The target is a YCII-related domain-containing protein from Pseudomonadota. The binding site lies mainly on a helical stretch from D13 to R28, where the small or nonpolar A14, A17, V18, G20 and I21 sit among the charged D13, E16, R19, R23 and E24. The loop residue K10 and a segment running from P68 to M74 complete it.

Target sequence: MFVVLLTYTKPMDAVEAVRGIHREFLDRLYQQDILLASGPQIPKTGGVLIARGGRSKDELMDILREDPFYIQDMATYNIIEFDPVKHHAAIKDLL

The binder is a nanobody, numbered sequentially along its chain. Its starting sequence is: QVQLQESGGGLVQAGDSLRLSCTTSGSTSNILAMGWFRQAPGEEREFGASIDYKGIKDYADSVKGRFTISRDNAKNTVYLQMNSLKAEDTAVYYCAAVLTSRSRPSDFDLYWGQGTQVTVSS

Co-folded model of the target and the binder:
Amino acid sequence: MFVVLLTYTKPMDAVEAVRGIHREFLDRLYQQDILLASGPQIPKTGGVLIARGGRSKDELMDILREDPFYIQDMATYNIIEFDPVKHHAAIKDLL
Amino acid sequence: QVQLQESGGGLVQAGDSLRLSCTTSGSTSNILAMGWFRQAPGEEREFGASIDYKGIKDYADSVKGRFTISRDNAKNTVYLQMNSLKAEDTAVYYCAAVLTSRSRPSDFDLYWGQGTQVTVSS
């Protein structure tokens, strides 16, 4: 599984003005069963994506390079791959 | 080098409609998105609505269903149609433009208009 940490590199007002194209991109990733959850950090210094396993880190980064936030340099991306050796039974088939 | 000019603000009664306009001039070829923000007295400026270069629209929850953002590229103008206005919508409304960051991401790609006052009496 992956945790992707986004850190905004632009003022929050700019991020909000273009958030729609980022959310549309994420919707496509949900439809492809790549993402499990996403949302803003608290406090809103960036975002978090939770991605399923089954791809390499490099393959996931190639997908994320198509994010308008990546293309427009609105955020930096840090991909953390981990082995979910313990997990809630409800998400067993989503790993 | 983009300039933004708002118009269409004024005093209206609750339930009325109002249409704001924002006309852009200068270097407009690299505008990524345009939007409307608002600031009530003593509050922080808050997001209202945006439209990007693909025409994708986004709205704050507080205005969704009542406000509509649109664009006329021939006139270099973005509109905010505000329906079913409430006293809570009273604010200075600012047009904003986000330009693509090509060379210096630390050098602000966000431009603001002067603002237009919208006052909704109950």

At the outset, the binder's CDR2 lies along the target helix: S50 hydrogen-bonds to the backbone of A17, D52 rests on I21, I56 covers G20, I21 and E24, and D58 forms salt bridges with R19 and R23. L32 in CDR1 meets the target's V18 and Q72. The binder's F47 lies against the target's E16, while its F37, L110 and W112 gather around D13.

All structures and effects described here are model predictions, plausible but untested by experiment. Each step mutates the parent sequence, meaning the best design so far, and is compared with it.

The mutations L99→V/F108→V, both in CDR3, leave predicted affinity essentially unchanged. Position 99 makes no lasting target contact with either side chain. At 108, the phenylalanine only grazes the target's P11, whereas valine packs against K10. The new contact brings no net gain, and the starting design remains the parent sequence.

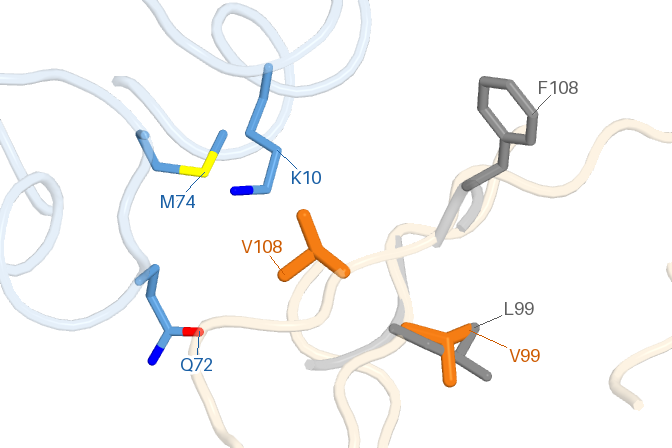
L99→V/F108→V near the target's K10, Q72 and M74, with the old binder laid onto the new pose, old side chains in gray, new ones in orange and target residues in blue. The close-ups each come from a single predicted structure, whose polar contacts are dashed; the description keeps to bonds found in a majority of the models.

With D109→A/L110→V, predicted affinity falls, and the model cannot place the binder reliably. In the parent sequence, D109 has no stable contact with the target, while L110 leans on the target's D13. Valine may be too short to do the same, or the aspartate may help shape CDR3.

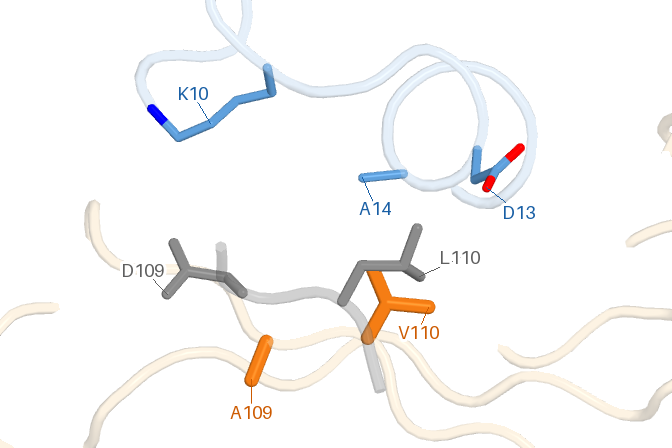
D109→A/L110→V, with the target's K10, D13 and A14.

D52→A/F108→V outperforms the parent sequence in silico by a wide margin. The aspartate packed against the target's I21, which alanine only brushes, and the binder's L32 now extends onto that residue. V108 rests on the target's K10 and M74, and the binder's S106 gains a backbone hydrogen bond to K10. Removing a carboxylate from beside a hydrophobic side chain plausibly spares the cost of stripping away its water. The earlier neutral result with F108→V also points toward position 52, although neither mutation is tested alone. Both are carried forward in the new parent sequence.

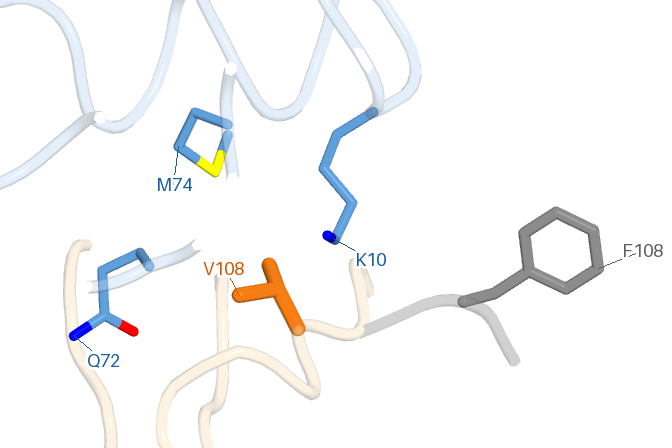
F108→V with the target's K10, Q72 and M74, the old binder laid onto the new pose.

V98→I/S106→I is predicted to destabilize the complex. The longer side chain at 98 keeps its contact with the target's V18 and adds A17. Position 106, however, loses its backbone hydrogen bond to K10 and only skims the target's I71, Q72 and D73. A bulky, branched residue may shift this part of CDR3 away from K10.

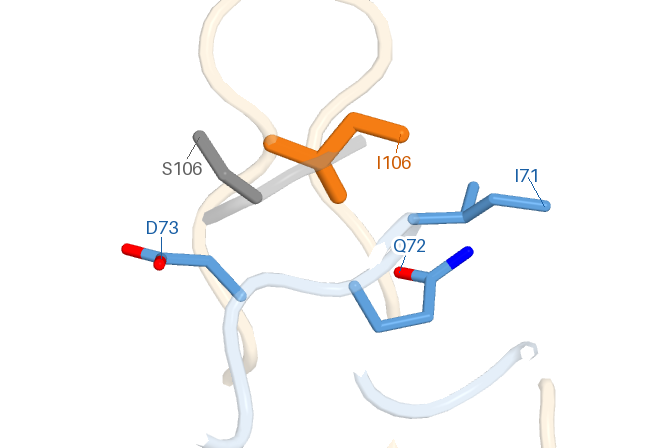
S106→I beside the target's I71, Q72 and D73.

Predicted affinity decreases sharply with S50→F/L110→Q, and no dependable binding pose emerges. S50 sits against the target's A17 and hydrogen-bonds to its backbone, a role for which phenylalanine lacks the hydroxyl and is probably too large. Glutamine, meanwhile, puts a polar group where L110 packed on the target's D13 and A14.

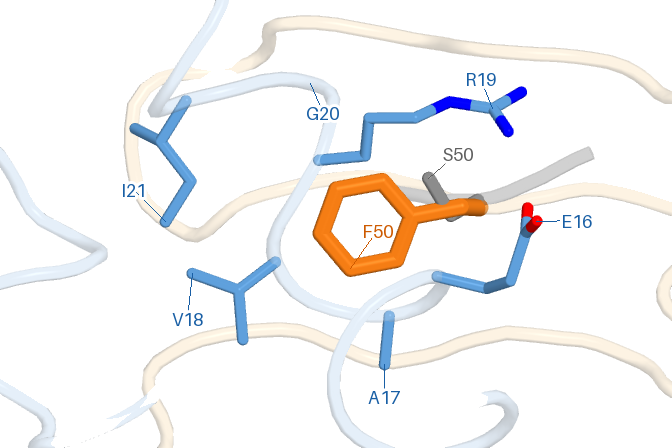
S50→F against target residues E16 to I21.

The pair A33→P/P105→R underperforms heavily in silico. A33 in CDR1 lay against the target's V18, but proline meets I21 instead. The binder's L32 loses both V18 and I21, and its S50 loses the hydrogen bond to A17. Position 105 merely trades faint contact with the target's I71 and Q72 for faint contact with D73. Because the losses cluster around position 33, proline's constrained backbone is the likelier cause.

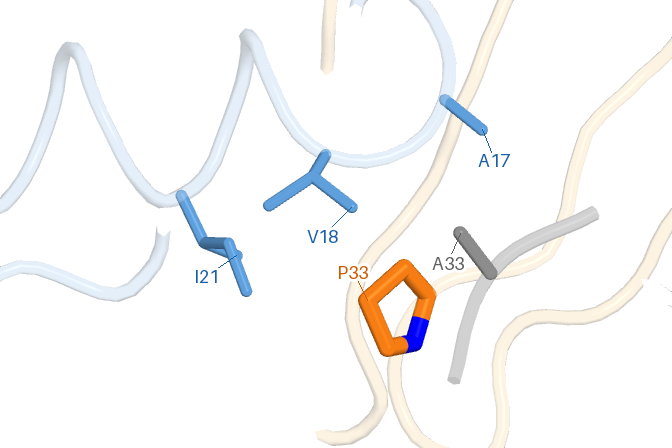
A33→P with the target's A17, V18 and I21.

S50→L/Y53→F is predicted to destabilize the complex severely, leaving the binder's position uncertain. Phenylalanine retains the ring with which Y53 packs on the target's I21, so it is the milder change chemically. Leucine removes the hydroxyl that bonds to the target's A17 and adds bulk close to the helix, which more readily explains the loss.

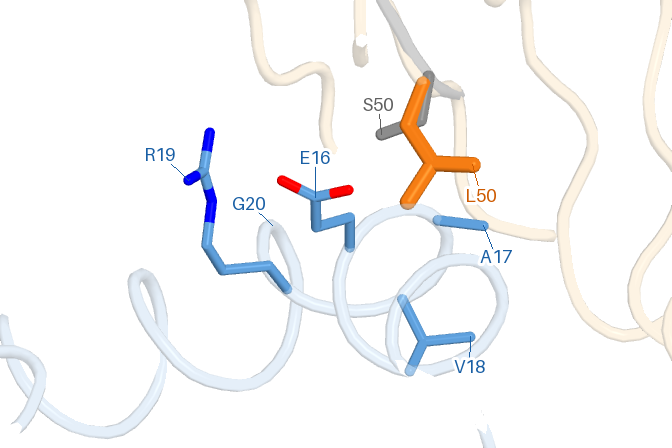
S50→L near target residues E16 to G20, with the variant laid onto the parent's pose.

On introducing A33→I/L110→H, predicted affinity falls steeply and the model settles on no clear arrangement. Alanine's methyl group already reaches the target's V18, so isoleucine may overfill the space. Histidine replaces the leucine on the target's D13 and A14 with a flat, polar ring. Either change could be responsible.

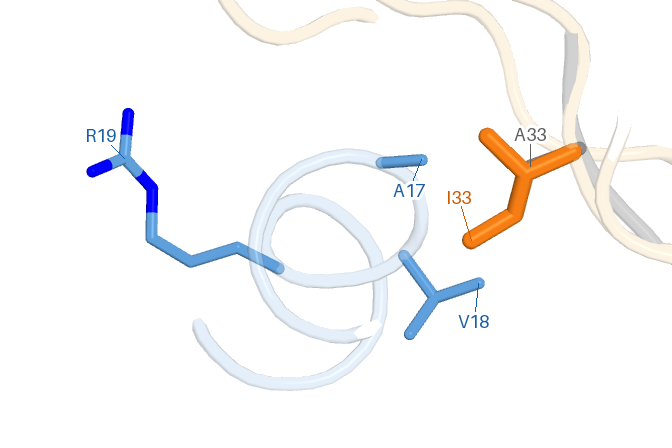
A33→I near the target's A17, V18 and R19, with the variant laid onto the parent's pose.

S106→I/L110→F underperforms the parent sequence in silico. Phenylalanine keeps leucine's contacts with the target's D13 and A14, so a larger nonpolar group can apparently be accommodated. I106 again lacks the backbone hydrogen bond to the target's K10 and makes only glancing contact there. The recurrence suggests that serine suits this loop better.

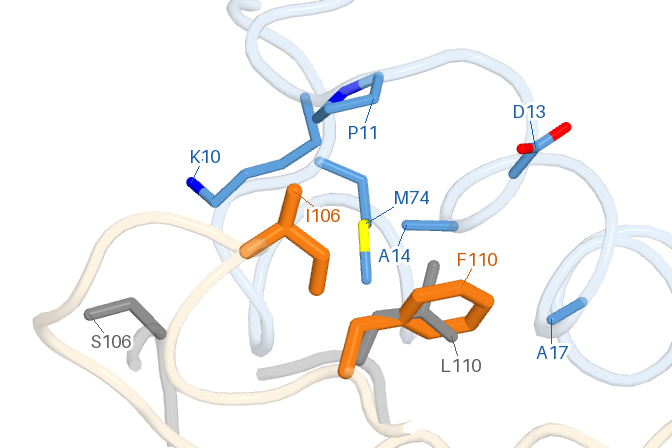
S106→I/L110→F with the target's K10, D13, A14 and M74, the old binder laid onto the new pose.

For S50→H/D58→I, the decrease in predicted affinity is large, and no trustworthy pose is found. Histidine can form hydrogen bonds, but its ring probably does not fit where serine meets the target's A17. Isoleucine cannot replace the salt bridges from D58 to the target's R19 and R23, so the pair removes key polar contacts of CDR2 together.

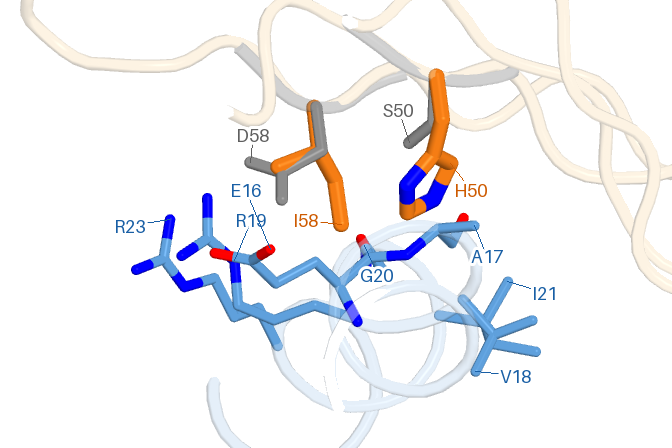
S50→H/D58→I along target residues E16 to R23, with the variant laid onto the parent's pose.

Predicted affinity decreases with L32→F/Y53→W. F32 reaches the same target residues as leucine, namely V18, I21 and Q72. W53 fails to hold the tyrosine's contact with I21, although the binder's A52 now packs there. The larger rings thus reach no new target residue, and the loss at 53 may account for the result.

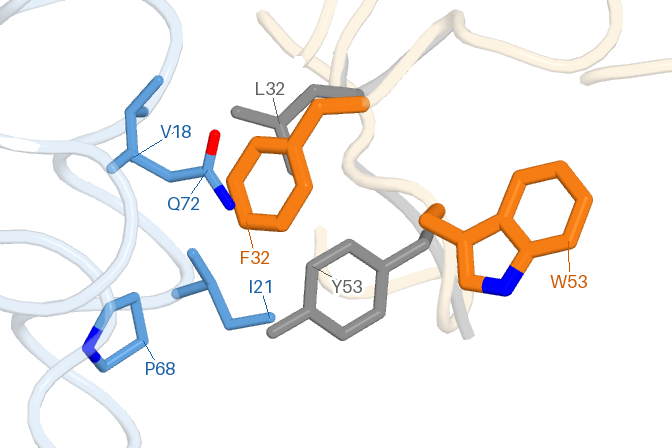
L32→F/Y53→W with the target's V18, I21, P68 and Q72.

A52→L/P105→L also underperforms in silico. Where alanine just brushed the target's I21, leucine packs on both V18 and I21, but the binder's L32 loses its own contact with I21. Position 105 stays peripheral, grazing only the target's Q72. L52 appears to compete with L32 for the same surface, and replacing the proline may also loosen CDR3.

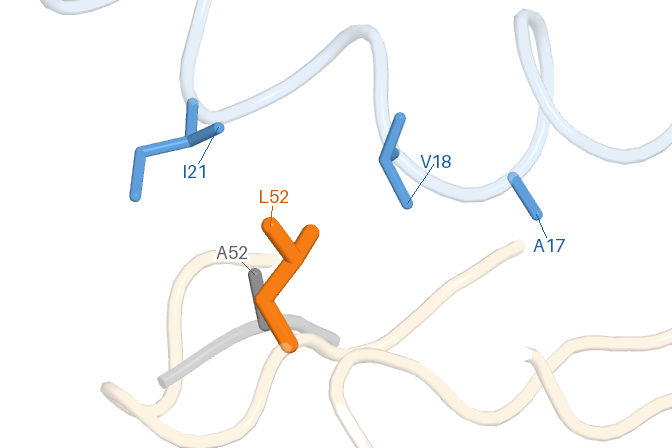
A52→L with the target's A17, V18 and I21.

A33→R/S50→L is predicted to destabilize the complex greatly, and the binder cannot be positioned with confidence. Arginine brings a long, charged side chain to where alanine met the target's nonpolar V18, while leucine again forfeits serine's hydrogen bond to the target's A17. Both positions seem to lie too close to the helix for large residues.

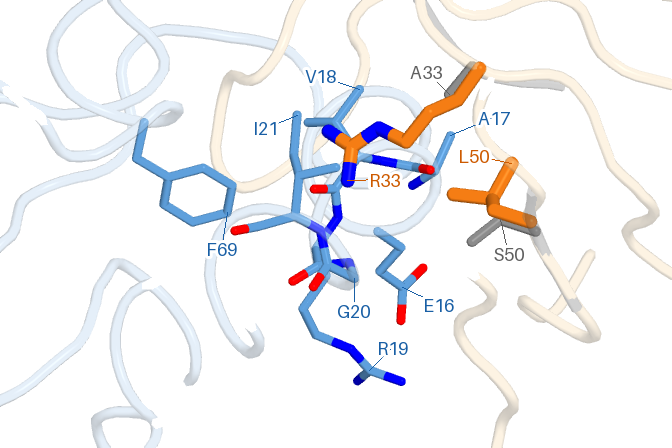
A33→R/S50→L near target residues E16 to I21 and F69, with the variant laid onto the parent's pose.

With I56→R/D58→W, predicted affinity falls a long way. R56 stays on the target's G20 and E24 and forms a salt bridge with E24, but gives up I21, on which the binder's A52 now packs. W58 lies against the target's R19, G20 and R23 without the aspartate's salt bridges. The new charge pair does not appear to make up for the lost ones and for isoleucine's hydrophobic cover.

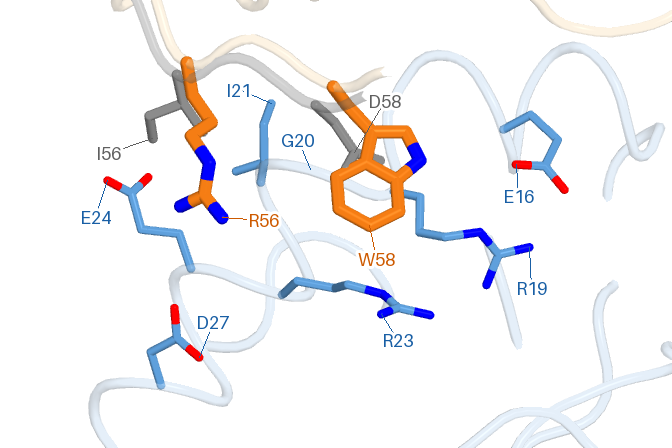
I56→R/D58→W with the target's R19, G20, I21, R23 and E24.

K54→R/G55→D raises predicted affinity. Neither original residue holds a steady contact with the target, and D55 does not either. R54, however, forms a salt bridge with the target's E24, despite coming close to the like-charged R28. Here E24 is engaged while the binder's I56 and D58 stay in place. The salt bridge is the likely source of the gain, though D55 may contribute indirectly. This variant becomes the parent sequence.

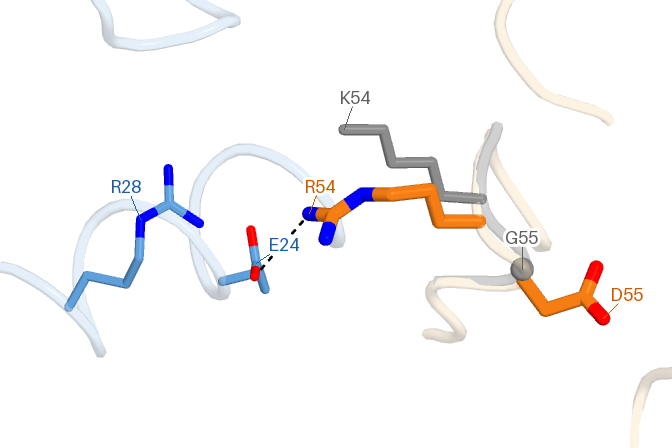
K54→R/G55→D with the target's E24 and R28.

R102→P/L110→I performs on a par with its parent in silico. Position 102 stays clear of the target in both. Isoleucine keeps leucine's contact with the target's D13 and adds A14, and the binder's V108 regains a contact with M74 that this parent lacks. A nonpolar residue of equal size seems to serve about as well at 110, and the parent sequence is retained.

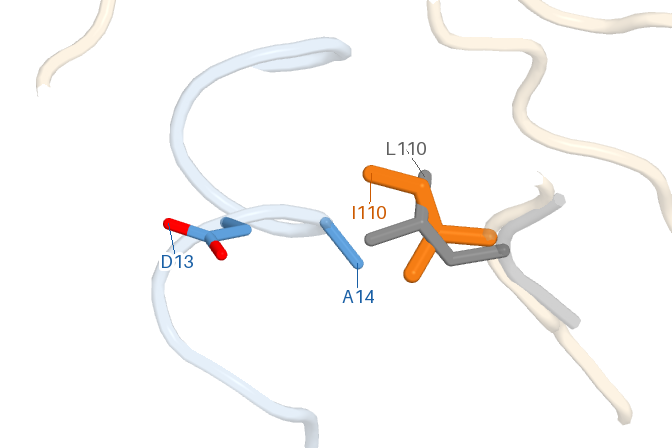
L110→I with the target's D13 and A14.

Predicted affinity holds level with R102→P/S103→T. Neither CDR3 position engages the target before or after mutation, which is consistent with a tolerant stretch of loop outside the interface. The mutations are not carried forward.

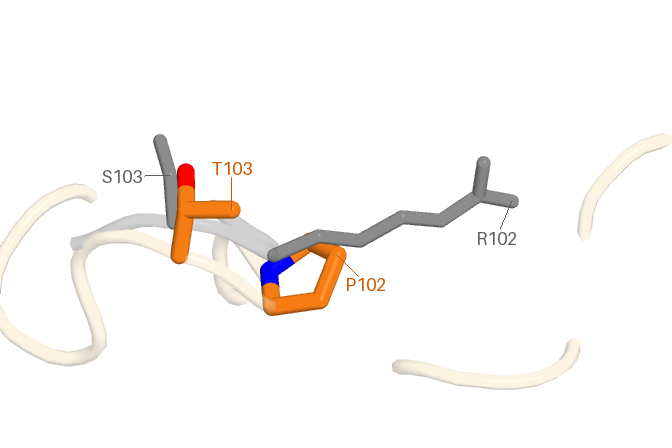
R102→P/S103→T, with no target residue close enough to be drawn.

A52→W/R54→S underperforms drastically in silico and yields no reliable pose. Tryptophan places a large ring where alanine lightly touched the target's I21, probably crowding the interface, and serine cannot maintain arginine's salt bridge with the target's E24. The two effects cannot be separated.

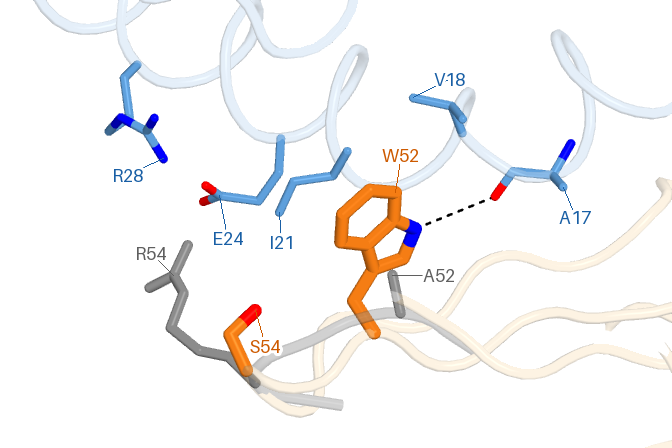
A52→W/R54→S with the target's A17, V18, I21, E24 and R28.

The best design overall carries D52→A/K54→R/G55→D/F108→V. It far outperforms the starting nanobody in silico, although its interface is modelled with only moderate confidence.

Final sequence: QVQLQESGGGLVQAGDSLRLSCTTSGSTSNILAMGWFRQAPGEEREFGASIAYRDIKDYADSVKGRFTISRDNAKNTVYLQMNSLKAEDTAVYYCAAVLTSRSRPSDVDLYWGQGTQVTVSS

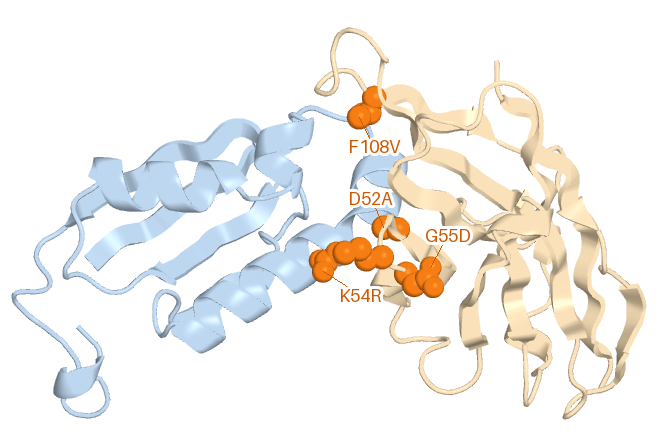
The final complex, with the target in pale blue, the binder in pale orange and the side chains that differ from the start as orange spheres.

The predictions favor a binder that fits closely against the target's A17, V18 and I21. This means small residues at the binder's positions 33, 50 and 52: alanine at 33, serine at 50 to bond with the backbone of A17, and alanine rather than aspartate at 52. Around them, the binder's L32, Y53, I56 and V98 provide nonpolar cover for V18 and I21.

Complementary charges are favored at the edges, with the binder's D58 facing R19 and R23, its R54 facing E24, and its framework R45 pairing with D13 in the final model. The binder's F37, F47, W112 and a leucine or isoleucine at 110 pack around the target's D13 to A17, while S106 and V108 hold CDR3 against K10.

The predictions argue against bulk at 33, 50 and 52, proline at 33, isoleucine at 106, polar residues at 110 and loss of the negative charge at 58, with the caveat that each of these was tested alongside another mutation. Throughout, added contact surface tends not to help when it comes at the expense of an existing hydrogen bond, salt bridge or close nonpolar fit.